# Mutating an antibody against biotin carboxyl carrier protein

The target is biotin carboxyl carrier protein from Corynebacterium.

Target sequence: MVDVCAPFAGVIRWEVAANDAVATGQTIGVVEAVKLEAPVVAPCPGTIAELLAGEFSDVEGGQLLARISPSASEGE

Starting antibody Fv: VH: EVQLVESGGGLVQPGGSLRLSCAASGFTSDIYGVHWVRQAPGKGLEWVAYIIDFIGRTSYADSVKGRFTISADTSKNTAYLQMNSLRAEDTAVYYCARNEPDPDNGRLRLYWGQGTLVTVSS VL: DIQMTQSPSSLSASVGDRVTITCRASQSIGSMLAWYQQKPGKAPKLLIYSASNLQSGVPSRFSGSGSGTDFTLTISSLQPEDFATYYCQQRYDSPYTFGQGTKVEIK

Modelled complex:
């Protein structure tokens, strides 16, 4: 499993759901603060195993947001 | 030096209305996520409503949907809870609570006000 | 809605005792659980956020553990100032529900 964490404190919104296939660098969500936002990106290809924060929840910097089951094979 | 102060509580008859205010001072950001939480006398905590003003989102407990409206005025650093069609079961101390991101470590600090009492009685 | 069930509803303990309070969510909430302490006539005070992280200024005798659906607040050695009511709250999804509370009393 590969962990994906929040870049800073803010509010998470998702662009994917559990079990969605993802590619390296794909935006899977956005963390928004009052005057800035950052995409949450997949660090590897694979499948979204779990989303660990509900949409529009407050999250902390460094908080685990998602786990990706990486693709070792060409299975999506 | 961060403070939240609720105001606007009081005695009101069933069917009446009140507007609660949650005034903030000492916060460094614009309004960042404000909750209202209530506690009936001798009872536990009940989440009531939430606003994330900078993205325009609100949410409400089912028990108050359609009767209560949460809003914010960033120019006054104040959140509001408009309570309409009040019922006896709305009698409670109402707290506001607000997150403030710590720019140094990325943690959220949660601040609570002192509470304001709302009594709904004939 | 996510239901939060605390156990026990109340307990009696002596100074120095190890106290354990549990909280169960009706569905997985990851680690998005907070613990609060409340004394009579006072606002709740945050003790633990994100299931296991101690809030600044909270004594180290408080600890939190768990993820998914089962969570525990532990007070390793109860002090006189710890007699209060404790609440869990899930912060995963609105409505952000609380447990019913656990009153910790002097035996």
């Amino acid at each position: 499993m590969v962990d994906v964490c929040a870049p800073f404190a803010g509010v998470i919104r998702w662009e994917v759901a559990a079990n969605d296939a993802v590619a390296t660098g794909q935006t899977i969500g956005v963390v928004e603060a009052v005057k800035l936002e950052a995409p949450v990106v997949a660090p590897c290809p694979g499948t979204i195993a779990e989303l660990l924060a509900g949409e529009f929840s407050d999250v902390e910097g460094g908080q685990l947001l998602a786990r990706i089951s990486p693709s070792a094979s060409e299975g999506e | 030096e961060v403070q939240l102060v609720e105001s606007g509580g009081g005695l009101v008859q069933p069917g009446g209305s009140l507007r609660l205010s949650c005034a903030a001072s000492g916060f460094t950001s614009d309004i960042y996520g404000v909750h209202w939480v209530r506690q009936a006398p001798g009872k536990g905590l009940e989440w009531v409503a939430y606003i994330i003003d900078f993205i325009g989102r609100t949410s409400y407990a089912d028990s108050v949907k359609g009767r209560f409206t949460i809003s914010a005025d960033t120019s006054k650093n104040t959140a509001y809870l408009q309570m309409n069609s009040l019922r006896a079961e709305d009698t409670a101390v109402y707290y506001c609570a607000r997150n403030e991101p710590d720019p140094d470590n990325g943690r959220l600090r949660l601040y609570w006000g002192q509470g304001t009492l709302v009594t709904v009685s004939s | 809605d996510i239901q939060m069930t605390q156990s026990p509803s109340s307990l009696s303990a002596s100074v120095g005792d190890r106290v354990t309070i549990t909280c169960r969510a009706s569905q997985s909430i990851g680690s998005m659980l907070a613990w609060y302490q409340q004394k009579p006539g006072k606002a709740p005070k945050l003790l633990i956020y994100s299931a296991s992280n101690l809030q600044s200024g909270v004594p180290s005798r408080f600890s939190g553990s768990g993820s998914g659906t089962d969570f525990t607040l532990t007070i390793s050695s109860l002090q006189p100032e710890d007699f209060a009511t404790y609440y869990c709250q899930q912060r995963y999804d609105s409505p952000y529900t609380f447990g019913q509370g656990t009153k910790v009393e002097i035996k």

All structures and binding effects here are computed rather than measured, so they may be mistaken.

## 1. What does H:Tyr50→Asp + H:Arg107→Val do?

Result: The pair is predicted to impair binding, and the starting design remains the reference.

H: and L: mark the antibody's heavy and light chains, target residues have no prefix, and each chain is numbered sequentially. In the reference, H:Tyr50 in CDR-H2 hydrogen-bonds to Asp58, while H:Arg107 in CDR-H3 grazes Glu60. The variant cannot be placed reliably. Adding a negative charge and removing a positive one near two target acids may be unfavorable, but the two effects cannot be separated.

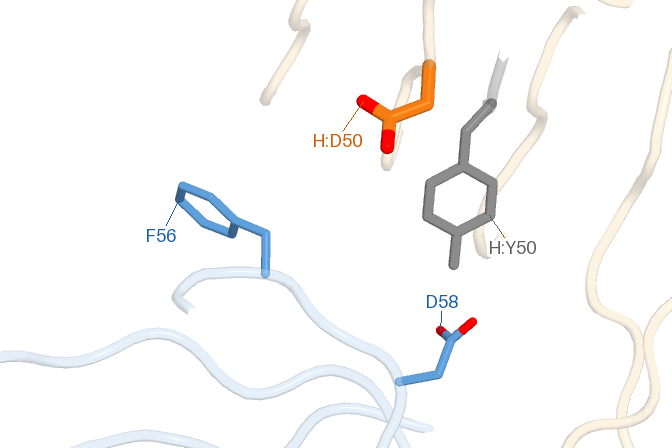
H:Tyr50→Asp beside Phe56 and Asp58, with the old side chain gray, the new one orange and target residues blue. Only one of the repeated predictions is pictured each time, with dashes for its possible hydrogen bonds; some don't hold up in repeat predictions, and the text doesn't count them.

## 2. How does L:Tyr49→Arg fare?

Result: Computed binding goes up, and this variant becomes the reference.

The framework tyrosine rests against Glu60, and so does the arginine that replaces it. That unchanged contact does not explain the gain. Plausibly, a positive side chain suits the acidic surface around Asp58 and Glu60, although no salt bridge from it appears in this model.

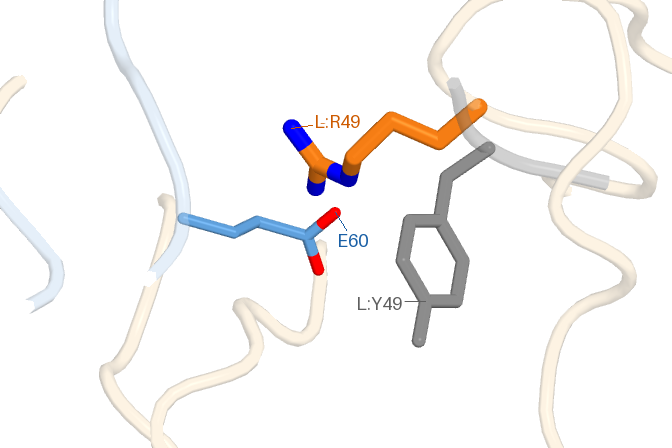
L:Tyr49→Arg beside Glu60.

## 3. What happens with L:Ser31→Trp?

Result: The variant is far inferior by the score and is dropped.

L:Ser31, in CDR-L1, only brushes Leu52. With tryptophan there, the prediction finds no dependable binding arrangement. The large indole ring may not fit where this loop approaches the target, since a light contact does not guarantee spare room.

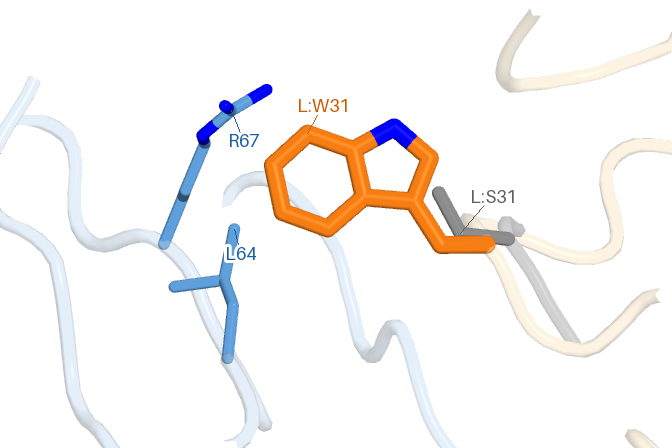
L:Ser31→Trp with Leu64 and Arg67.

## 4. What is the effect of H:Asn99→Gln + L:Tyr92→Gly?

Result: This pair comes out far behind in the prediction, so the reference stands.

H:Asn99 in CDR-H3 hydrogen-bonds to Asp58, and L:Tyr92 in CDR-L3 lies against Ala53 and Gly54. The variant's position on the target is uncertain. Glutamine's extra carbon could misplace the amide, while glycine removes a ring and makes the backbone more flexible. Either or both could be responsible.

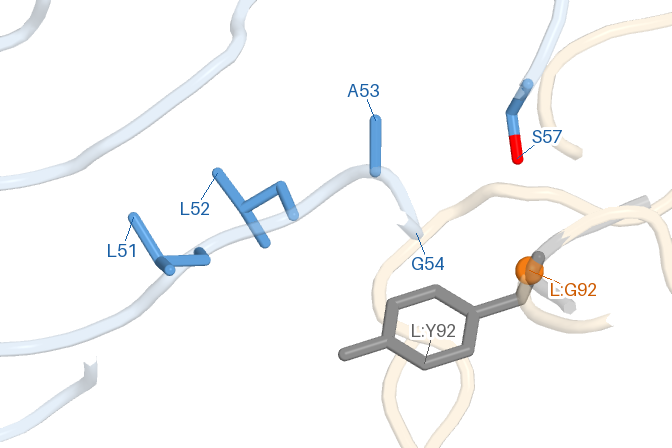
L:Tyr92→Gly, laid onto the earlier design's pose, with Leu51, Leu52, Ala53, Gly54 and Ser57.

## 5. How does L:Asp93→Glu + L:Tyr96→Leu compare?

Result: Computed binding goes up sharply, and both mutations enter the reference.

Both sit in CDR-L3. Neither acid at L:93 touches the target consistently, and L:Leu96 gives up the tyrosine's faint contact with Phe56 and Ser57. Elsewhere, L:Ser31 gains a backbone-to-backbone hydrogen bond with Leu52 and L:Ser50 gains a hydrogen bond to Gln63, while H:Tyr50 loses its bond to Asp58.

The pair may let the light chain settle more comfortably, though neither mutation can be credited alone. The H:Tyr50 bond from trial 1 appears dispensable in this setting.

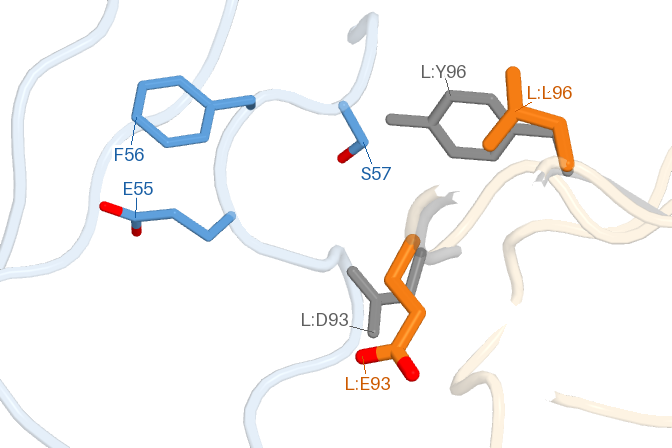
L:Asp93→Glu + L:Tyr96→Leu with Glu55, Phe56 and Ser57.

## 6. What does H:Ile55→Val + H:Arg107→Glu do?

Result: The pair is predicted to impair binding severely and is set aside.

In the reference, H:Ile55 in CDR-H2 contacts Glu32 and Phe56, and H:Arg107 now lies against Glu60 and forms a salt bridge with it. No trustworthy complex emerges for the variant. Valine shortens a hydrophobic side chain, and glutamate could turn attraction into repulsion. Both trials that replace H:Arg107 fall behind, which suggests its charge is useful, but each includes a second mutation.

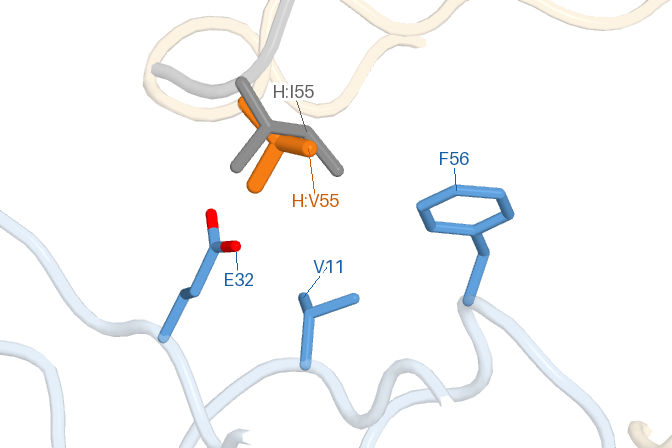
H:Ile55→Val with Val11, Glu32 and Phe56.

## 7. What happens with H:Phe54→Leu?

Result: Computed binding goes down steeply, and the reference is kept.

The ring of H:Phe54, in CDR-H2, sits against Glu32, Ala33 and Val34. The leucine variant has no reliable placement. Leucine is also hydrophobic, but it is smaller and branched, so this patch probably needs the breadth or flatness of the ring.

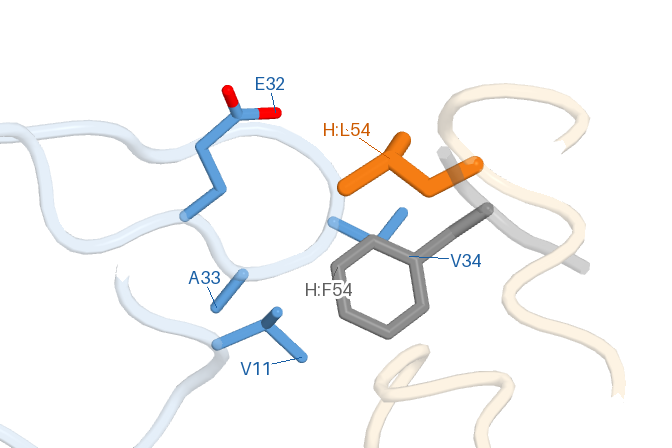
H:Phe54→Leu with Val11, Glu32, Ala33 and Val34.

## 8. How does H:Phe54→Arg fare?

Result: Arginine is far inferior by the score and is not adopted.

It could in principle pair with Glu32, one of the phenylalanine's three partners, yet the prediction settles on no convincing complex. A flexible, charged side chain seems a poor cover for nonpolar Ala33 and Val34. As with leucine, losing the ring is the likely problem.

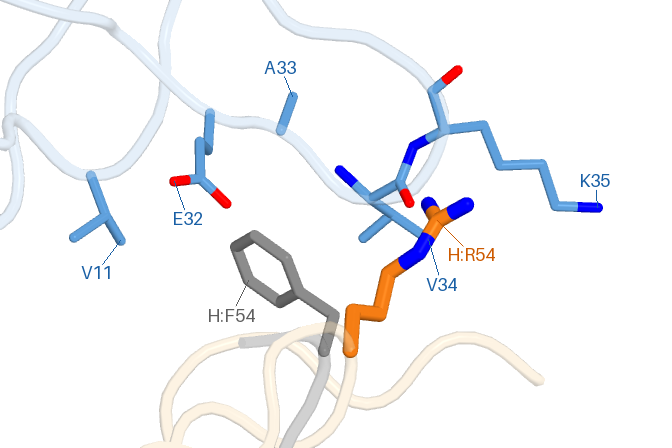
H:Phe54→Arg, laid onto the earlier design's pose, with Val11, Glu32, Ala33, Val34 and Lys35.

## 9. What is the effect of H:Tyr32→Ala?

Result: The mutation is predicted to impair binding, so tyrosine stays.

H:Tyr32, in CDR-H1, leans on Gly10 and hydrogen-bonds to its backbone. Alanine makes no lasting contact, and the bond between L:Ser50 and Gln63 also disappears. Glycine leaves the target's backbone accessible, and a long side chain with a polar tip is probably needed to reach it.

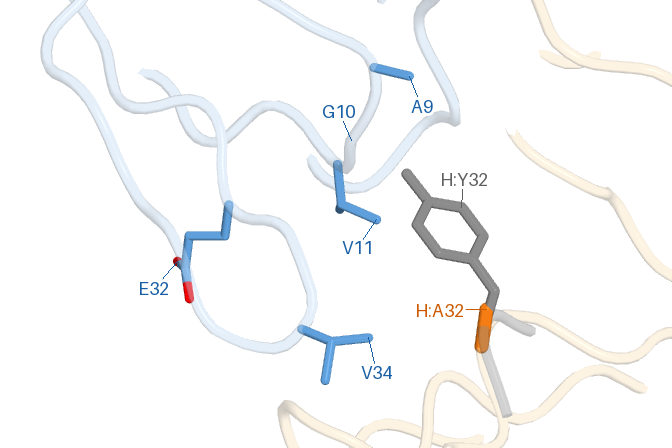
H:Tyr32→Ala with Ala9, Gly10, Val11, Glu32 and Val34.

## 10. How does H:Phe54→Met + L:Gly30→Met compare?

Result: The double mutant comes out far behind in the prediction and is discarded.

H:Met54 keeps the contacts with Glu32, Ala33 and Val34 and adds Val11. In CDR-L1, L:Gly30 only skims Glu50 and Leu52, whereas L:Met30 reaches Ala18 and Leu51. However, H:Tyr32 no longer rests on Gly10, L:Tyr92 leaves Ala53, and L:Ser31 loses its backbone bond with Leu52.

The new contacts may come at the expense of the overall fit. This agrees with a preference for a ring at H:54, though L:Met30 could share the blame.

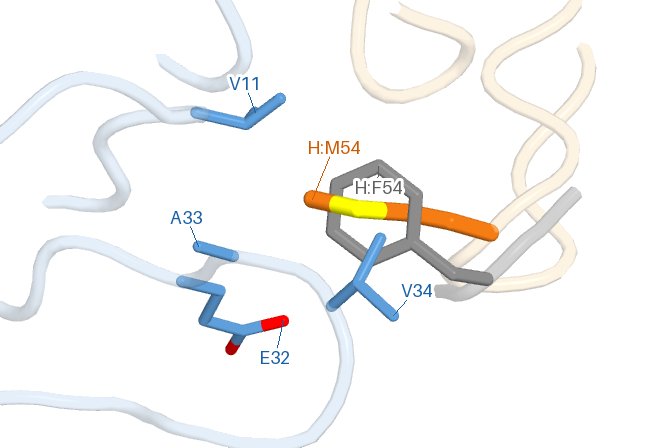
H:Phe54→Met with Val11, Glu32, Ala33 and Val34.

## 11. What does H:Tyr32→Thr do?

Result: Computed binding goes down, leaving the reference unchanged.

Threonine loses both interactions with Gly10 and merely grazes Val34. L:Asn53 gains a hydrogen bond to Glu60, but H:Asp30 loses contact with Val34 and L:Ser50 loses its bond to Gln63. Together with the alanine result, this suggests that tyrosine's reach and ring matter, and that a hydroxyl on a short side chain is no substitute.

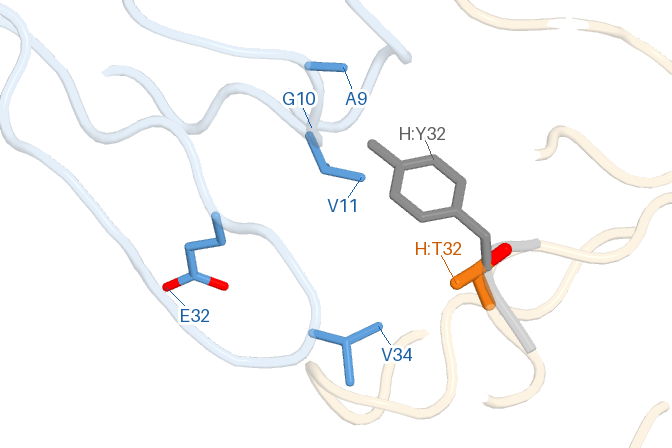
H:Tyr32→Thr with Ala9, Gly10, Val11, Glu32 and Val34.

## 12. What happens with H:Leu108→Pro?

Result: Proline is predicted to impair binding greatly, and the reference holds.

H:Leu108, in CDR-H3, nestles against Ala9 and Glu60, and its backbone hydrogen-bonds to Glu60. The proline variant cannot be positioned with confidence. Proline has no backbone NH to donate and restricts the loop's shape, so it could disrupt both the bond and the packing.

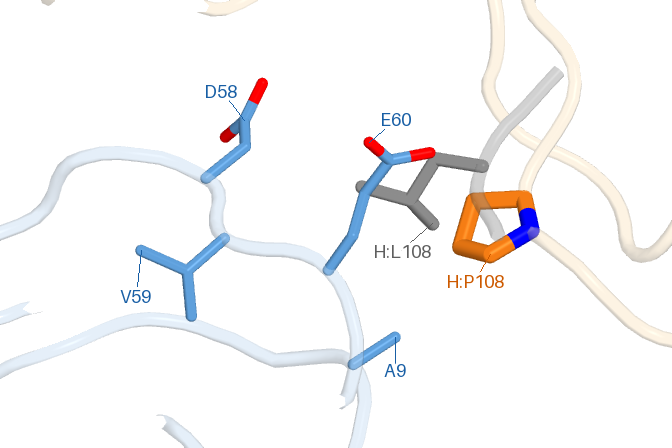
H:Leu108→Pro, laid onto the earlier design's pose, with Ala9, Asp58, Val59 and Glu60.

## 13. How does H:Gly106→Tyr fare?

Result: The variant is superior by the score and takes over as the reference.

H:Gly106, in CDR-H3, forms a backbone-to-backbone hydrogen bond with Gly61. Tyrosine keeps that bond, lies against Gly61 and adds a hydrogen bond to the backbone of Gly62. Next door, H:Asn105 gains hydrogen bonds to the backbone of Ala9. The target's two glycines probably offer an open surface for the ring, letting it add contacts while preserving the existing bond.

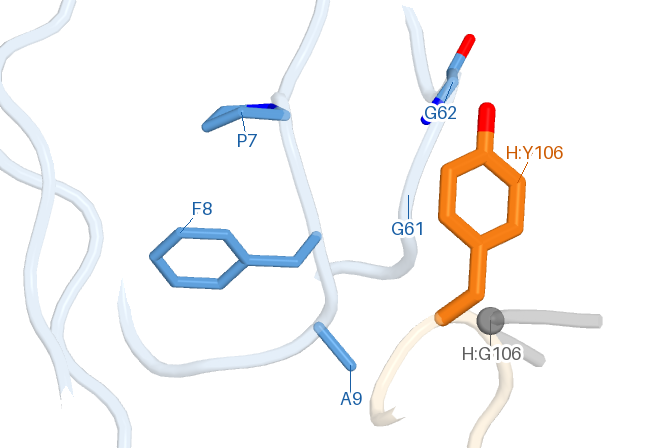
H:Gly106→Tyr with Pro7, Phe8, Ala9, Gly61 and Gly62.

## 14. What is the effect of H:Ile52→Val + H:Arg57→Tyr?

Result: Computed binding goes down by a wide margin, and neither mutation is kept.

Both CDR-H2 positions retain their partners, Val11 for H:52 and Phe56 for H:57, so these contacts do not explain the drop. Elsewhere, H:Leu108 gains contact with Asp58, but H:Tyr32 leaves Val34, H:Asn105 loses one bond to Ala9, and L:Ser31 loses its backbone bond with Leu52. A shift across the interface is plausible, and it could stem from either mutation.

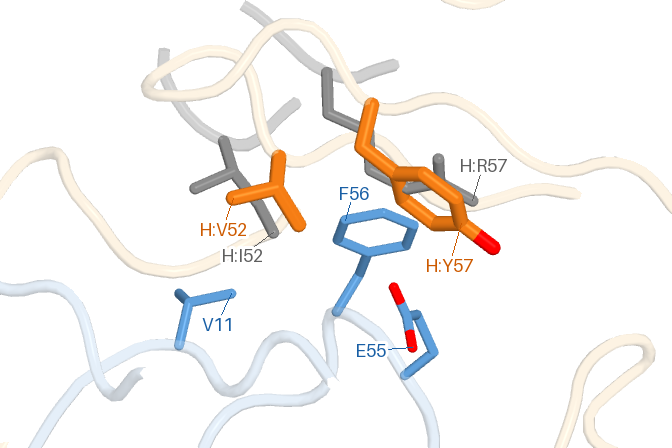
H:Ile52→Val + H:Arg57→Tyr with Val11, Glu55 and Phe56.

## 15. How does L:Met32→Leu compare?

Result: Leucine comes out behind in the prediction, so methionine is retained.

Both side chains contact Ala53 from CDR-L1, but with leucine the neighboring L:Ser31 loses its backbone bond with Leu52. Branched leucine may fit less easily than flexible methionine and nudge the loop away. The same bond vanishes in trials 10 and 14, which suggests it marks a well-seated light chain.

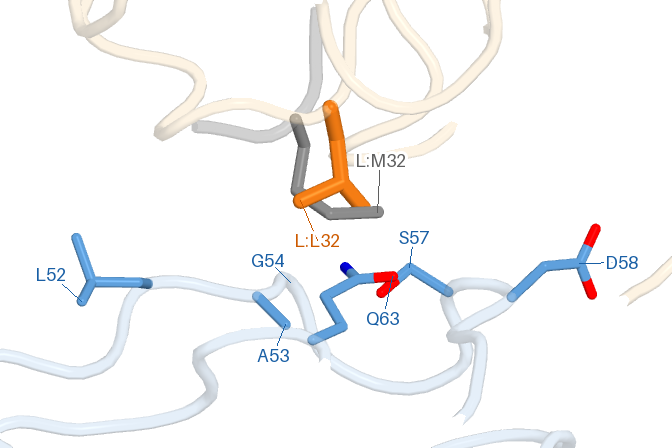
L:Met32→Leu with Leu52, Ala53, Gly54, Ser57, Asp58 and Gln63.

## The best design

The best design is the reference from trial 13, carrying L:Tyr49→Arg + L:Asp93→Glu + L:Tyr96→Leu + H:Gly106→Tyr. It comes out far ahead of the start in the prediction, with a confidently modelled interface.

Final sequence: VH: EVQLVESGGGLVQPGGSLRLSCAASGFTSDIYGVHWVRQAPGKGLEWVAYIIDFIGRTSYADSVKGRFTISADTSKNTAYLQMNSLRAEDTAVYYCARNEPDPDNYRLRLYWGQGTLVTVSS VL: DIQMTQSPSSLSASVGDRVTITCRASQSIGSMLAWYQQKPGKAPKLLIRSASNLQSGVPSRFSGSGSGTDFTLTISSLQPEDFATYYCQQRYESPLTFGQGTKVEIK

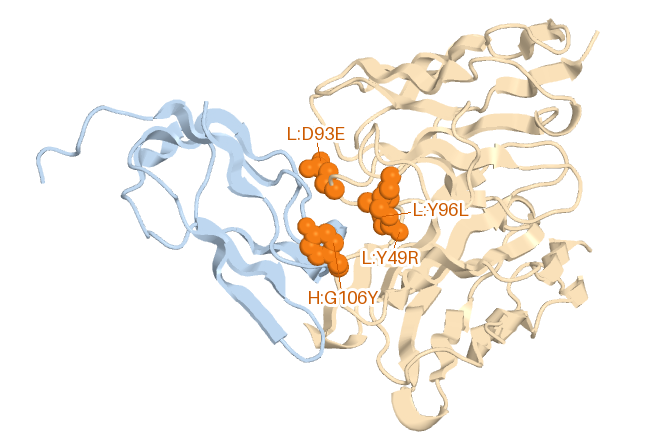
The final complex, with the target pale blue, the antibody pale orange and side chains that differ from the start as orange spheres.

## What this target wants from a binder

Around Glu32, Ala33 and Val34, the predictions favor aromatic rings. H:Phe54 is the clearest case, joined by H:Tyr32, which contacts Ala33 and Val34 in the final model. H:Ile52, H:Ile55 and H:Arg57 cover nearby Val11 and Phe56, though none is tested alone.

Near acidic Asp58 and Glu60, they favor positive charge. L:Arg49 and L:Arg91 both end up in salt bridges with Asp58, and L:Arg49 also rests against Glu60, as does H:Leu108.

They also favor hydrogen bonds to the target's backbone: H:Asn105 with Ala9, H:Tyr106 with Gly61 and Gly62, H:Arg107 with Gly61, and L:Ser31 with Leu52. The stretch from Leu52 to Gly54 appears to suit a small residue at L:31, flexible L:Met32 and the ring of L:Tyr92, with L:Glu93 and L:Leu96 best kept as a pair.

The predictions argue against replacing the ring at H:54, shrinking H:32, or putting tryptophan at L:31 or proline at H:108. More tentatively, they disfavor new acids facing Asp58 and Glu60. Extra contacts are favored when they leave the surrounding backbone bonds intact.